An exposed protein surface that mixes greasy and charged side chains poses an awkward chemical problem: a binder has to cover the nonpolar parts without stranding the charges away from water. The site here, on an N-acetyltransferase from Hyphomicrobiales, is such a surface. It is mostly helical, with leucines, prolines and a tyrosine among acidic and basic residues, plus a short piece of loop and strand. The structures and outcomes below are all computed, and none comes from a binding measurement.

The target sequence, possibly one domain of the full protein: MPIKSLTGCYQMFSLRRGRPDDLPTIYRLERLYIETMEPLQLQKWLSALERHLQQWVEDLPRTITVEQLDQPLGYLFWEREDDTAILASVNVDPGYRRRGIATTLLVRFEHEAAAAGCLDLELSCLPQNPARRLYESLGYIYDREETPYVVLRKKVLAPK

The starting design, an 87-residue minibinder: MSDFKEKYAELLSGKLGISPASVVLLLIKLGDEIMEDFEKAFKNDSPESEENLDKLIKKLEEKSDEVPDSMKDVYEKLLKVLKKMKK

In the starting model, the binder's second helix lays P20, A21, V24, L25 and I28 against the target, mainly on its P20, L23, Y27, L49 and L53. From the binder's first helix, Y8 and L12 reach target D21 and P20. From its third, M35 and E39 touch target P24, and E39 also forms a salt bridge with target R28. Edits always refer to the binder, and each variant is compared with the reference, meaning the best design so far, initially the starting one.

With I28V, predicted affinity holds steady. Valine is isoleucine less one carbon, and it still rests against target Y27 and L49, while binder L12 picks up target P24. The extra carbon seems dispensable here, but the reference stays as it is.

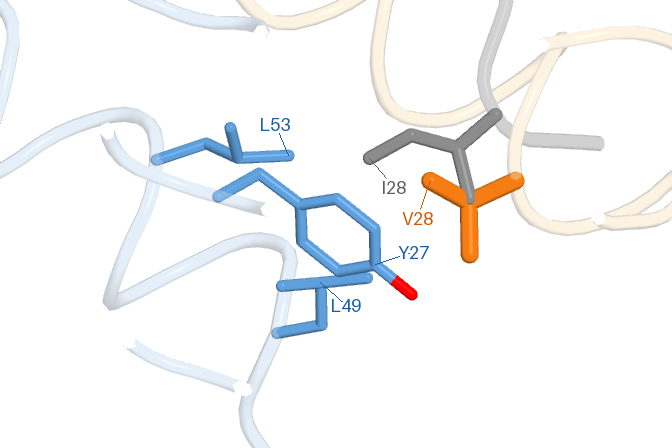
I28V beside target Y27, L49 and L53, with the old side chain in gray, the new one in orange and the target's residues in blue. Only one of the repeated predictions is pictured each time, with dashes for its possible hydrogen bonds; the text goes by what most predictions agree on, which may be fewer bonds.

A21K makes predicted affinity fall. The alanine sits against target L53 and Q54, and lysine keeps those contacts while adding a hydrogen bond to Q54. That bond probably does not repay the cost of confining a long, charged side chain next to a leucine.

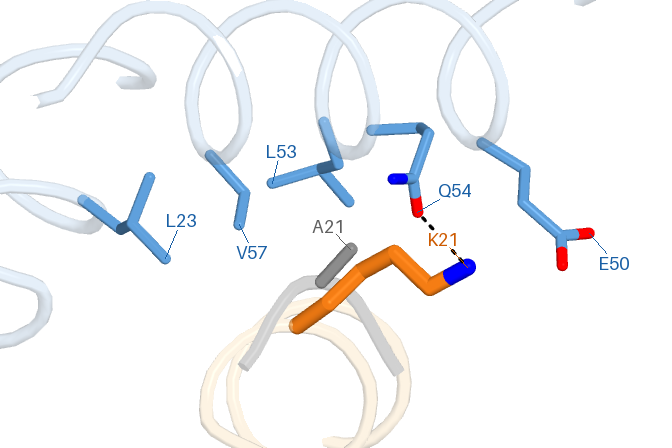
A21K with target L23, E50, L53, Q54 and V57.

Predicted affinity also falls with L25V. Leucine at this point on the second helix spans target L49, E50 and L53, whereas the shorter valine no longer reaches L49. Lost nonpolar contact is the likely cause, and valine's weaker preference for helices may contribute.

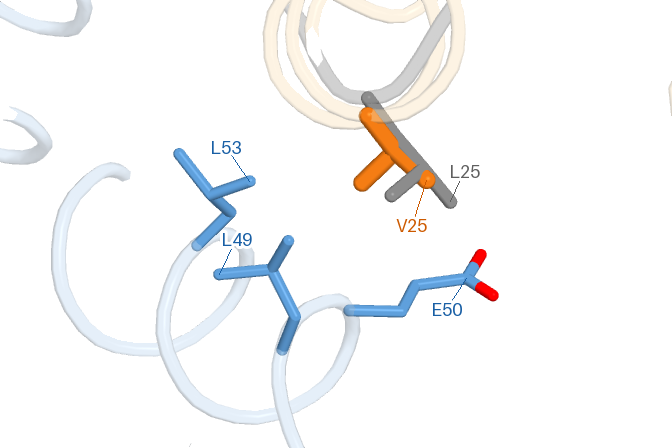
L25V with target L49, E50 and L53.

The pair I28V/D32E leaves predicted affinity about level. V28 again meets target Y27 and L49, and binder L12 trades target P20 for P24. On the third helix, D32 has no steady partner, but the longer glutamate forms a salt bridge with target R31. Since I28V alone is also neutral, the bridge appears to add little, as is common for ion pairs exposed to water.

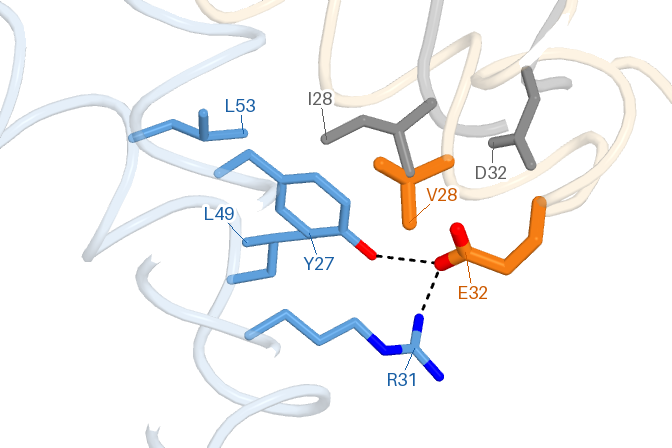
I28V/D32E with target Y27, R31, L49 and L53.

For E39K/N44H, predicted affinity falls. Binder position 39 gives up its contact with target P24 and its salt bridge to R28, and now holds a positive charge near that arginine. In the following loop, H44 touches target D70, where the asparagine has no regular contact. Charge repulsion is a plausible explanation, though neither edit is tested alone.

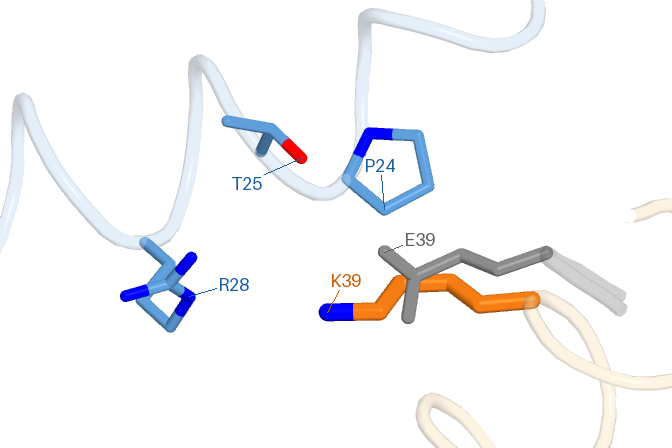
E39K with target P24, T25 and R28.

F42H makes no real difference to predicted affinity. The third-helix phenylalanine has no lasting contact with the target, while histidine lies against target D21 and hydrogen bonds to it. The new bond may merely replace one that the aspartate would make with water.

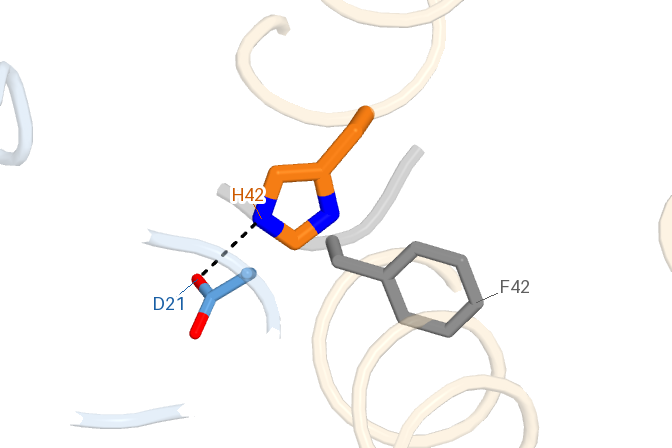
F42H with target D21.

Predicted affinity is little changed by K43E. This loop lysine only grazes target Q71, and the glutamate finds no partner. The salt bridge from binder E39 to target R28 disappears too, which suggests that it is not essential.

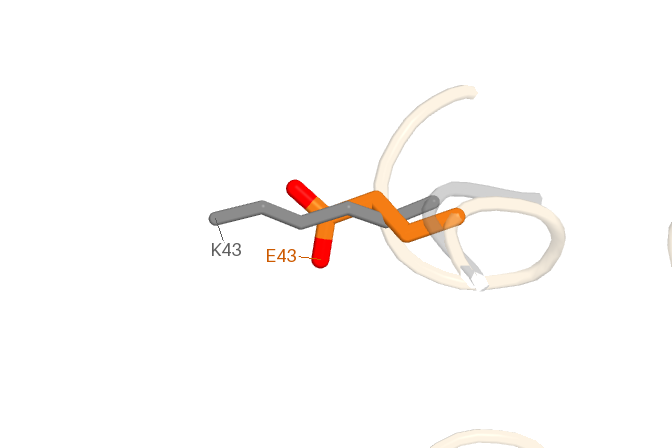
K43E, with the old binder laid onto the new pose and no target residue close enough to draw.

L12V likewise leaves predicted affinity about the same. Valine preserves the first helix's contact with target P20, so a somewhat smaller nonpolar group seems adequate. Elsewhere, binder F42 settles against target D21 and binder K5 comes near the like charge of target R19, changes that may offset each other.

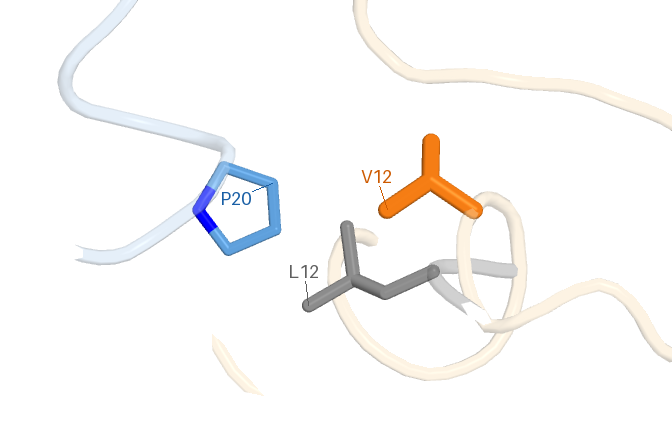
L12V with target P20.

With L12N/E39H, predicted affinity falls sharply. N12 still touches target P20, but offers a polar amide to a nonpolar ring. H39 hydrogen bonds to target Q71 in place of the glutamate's contacts with P24 and R28. Given that K43E loses the R28 bridge without harm, polarity at position 12 is a reasonable suspect, but the blame cannot be assigned.

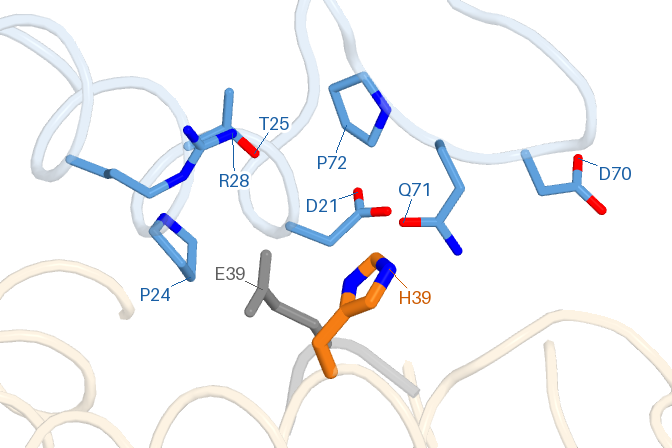
E39H with target D21, P24, T25, R28, D70, Q71 and P72.

V24K/L25V brings a steep fall in predicted affinity, and the complex can no longer be modelled reliably. In the reference, binder V24 nestles against target L23 and L53, where a lysine would presumably have to bury its charge. L25V is already unfavorable alone, so the deeper loss suggests that V24K adds damage of its own.

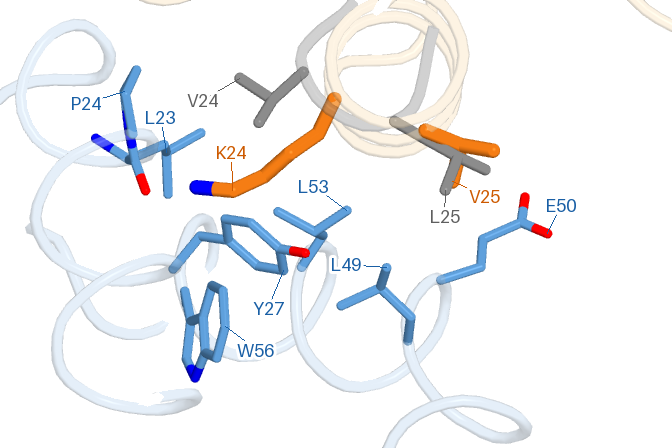
V24K/L25V laid onto the earlier design's pose, with target L23, P24, Y27, L49, E50, L53 and W56.

Predicted affinity falls a long way for P20I/I28Y too, again without a trustworthy binding geometry. In the reference, the binder's P20 lies against the target's own P20, and I28 against target Y27 and L49. Tyrosine may be too bulky for that space, and replacing a proline at the start of a helix may alter the backbone. Either edit could be responsible.

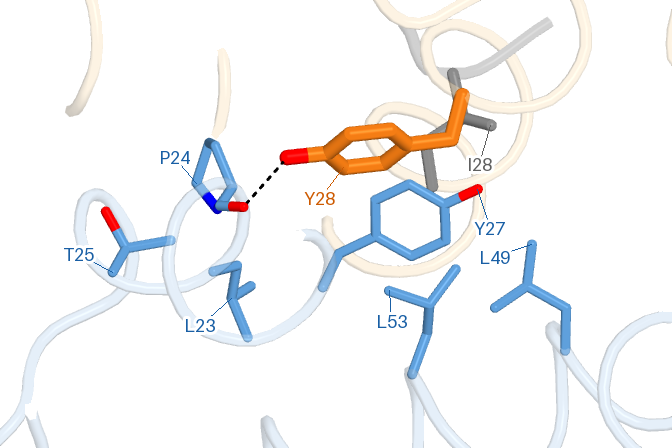
I28Y with target L23, P24, T25, Y27, L49 and L53.

K43A has no appreciable effect on predicted affinity. Only the lysine's glancing contact with target Q71 goes. Together with K43E, this indicates that the side chain contributes little in the starting design.

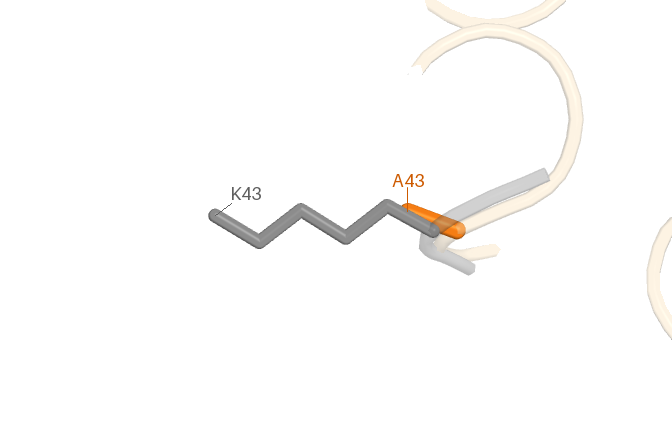
K43A, with the old binder laid onto the new pose and no target residue within drawing range.

With S19P/S49N, predicted affinity rises, and this variant becomes the reference. Position 19 lies in the loop before the binder's second helix and position 49 in its fourth helix, and neither has a steady target contact before or after. The interface shifts nonetheless. Binder L12 moves from target P20 to P24, binder K43 meets target P72, and binder N44 hydrogen bonds to target Q71, while binder E39 lets go of P24 and R28. Proline might stiffen the loop and adjust how the helices sit, but the two edits are not separated, so that remains a guess.

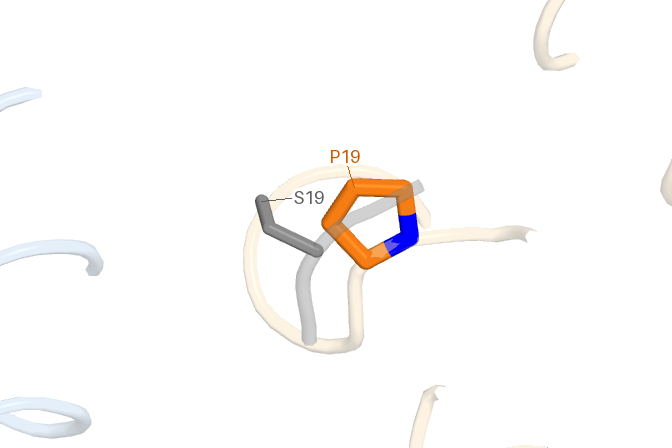
S19P, with no target residue near enough to be drawn.

On this new reference, Y8Q/A21M makes predicted affinity fall. The tyrosine lies against target D21, which glutamine hardly reaches. Methionine extends position 21's contact from target L53 to E50 and Q54. Binder E39 regains target P24 and R28, but the binder's K5 loses a salt bridge to target D70, its K43 leaves target P72, and its N44 swaps target Q71 for the backbone of L69. As with A21K, a larger residue at 21 may displace the helix, although the missing aromatic ring could matter as much.

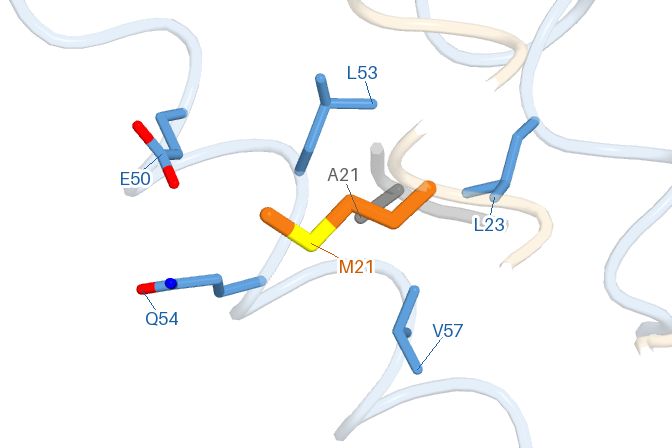
A21M with target L23, E50, L53, Q54 and V57.

K5Y/K43Y causes a large fall in predicted affinity and yields no dependable pose. In the current reference, K5 on the first helix pairs with target D70, and K43 hydrogen bonds to target T25 while resting on P72. Tyrosine cannot replace the salt bridge and needs more room at both sites. The earlier tolerance at 43 points toward K5Y, but it was seen before K43 had these contacts.

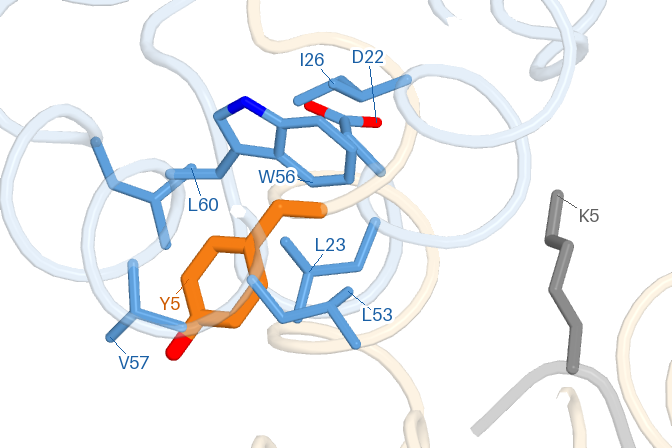
K5Y laid onto the earlier design's pose, with target D22, L23, I26, L53, W56, V57 and L60.

I28V is now made on the S19P/S49N background, and predicted affinity rises, so it joins the reference. Valine keeps target Y27 and L49 as before. Binder P20 gains target L23 as binder V24 releases it, and binder M35 drifts from target P24. The smaller side chain may let the helix settle differently in this background, though the contacts do not clearly explain why a previously neutral edit now helps.

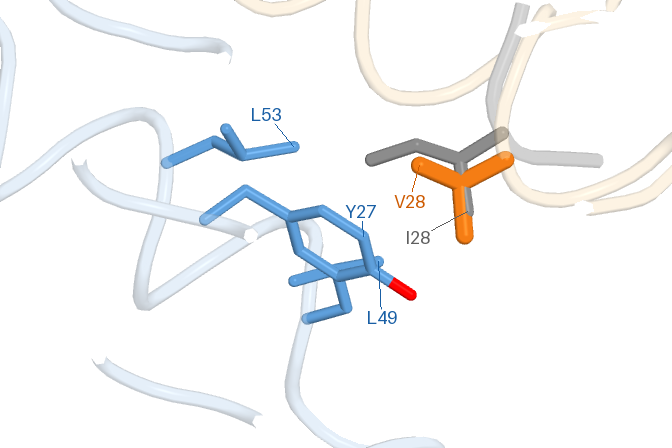
I28V on the S19P/S49N background, with target Y27, L49 and L53.

For L12A/M35L, predicted affinity falls heavily. Binder L12 by now covers target D21 and P24, whereas alanine only brushes target P20 and D21. Position 35 gains contact, from a faint touch on target P24 to packing against P24 and Y27. Binder E39 returns to target P24 and R28, but binder P20 loses target L23, and the hydrogen bonds from binder K43 and N44 vanish. Alanine may be too small to support the first helix, or the branched L35 may push the binder out of position.

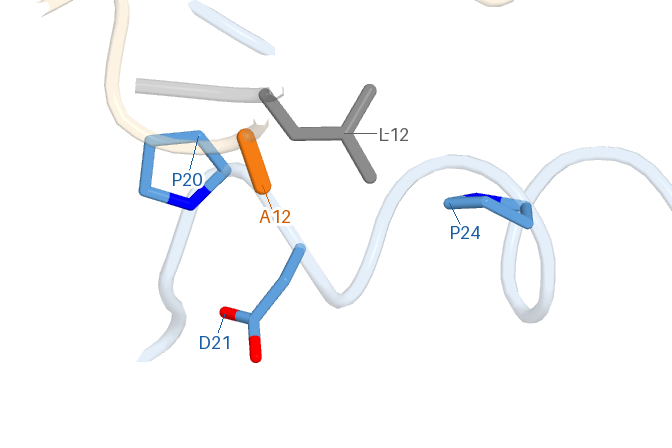
L12A with target P20, D21 and P24.

The best design overall is S19P/I28V/S49N, with a confidently modelled interface and a predicted affinity far above that of the start: MSDFKEKYAELLSGKLGIPPASVVLLLVKLGDEIMEDFEKAFKNDSPENEENLDKLIKKLEEKSDEVPDSMKDVYEKLLKVLKKMKK

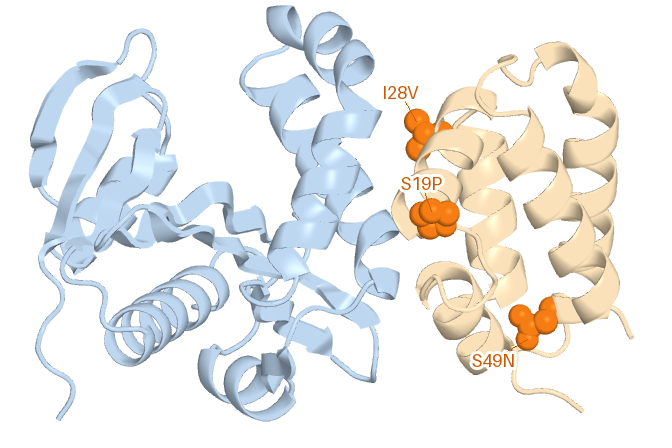
The whole final complex, with the target in pale blue, the binder in pale orange and the side chains that differ from the start as orange spheres.

For this target, the predictions favor a compact, nonpolar face on the binder's second helix: proline at 20 against target P20 and L23, alanine at 21 and valine at 24 against target L53, leucine at 25 long enough to reach target L49, and valine at 28 against target Y27 and L49. The valine at 28 gains over isoleucine only alongside S19P/S49N, a pair that appears to act indirectly. On the first helix, the best model keeps tyrosine at 8 on target D21 and a mid-sized nonpolar residue at 12 over target P24.

Around this core, binder K5 pairs with target D70 and binder D32 with target R31, while binder K43 and N44 hydrogen bond to target T25 and Q71. Adding a polar contact does not by itself bring a predicted gain. The predictions argue most directly against lysine at 21 and a shortened side chain at 25. Less certainly, because the evidence comes from paired edits, they disfavor methionine at 21, charge at 24, a bulky ring at 28, a polar or very small residue at 12, a positive charge facing target R28, and tyrosines in place of the lysines at 5 and 43.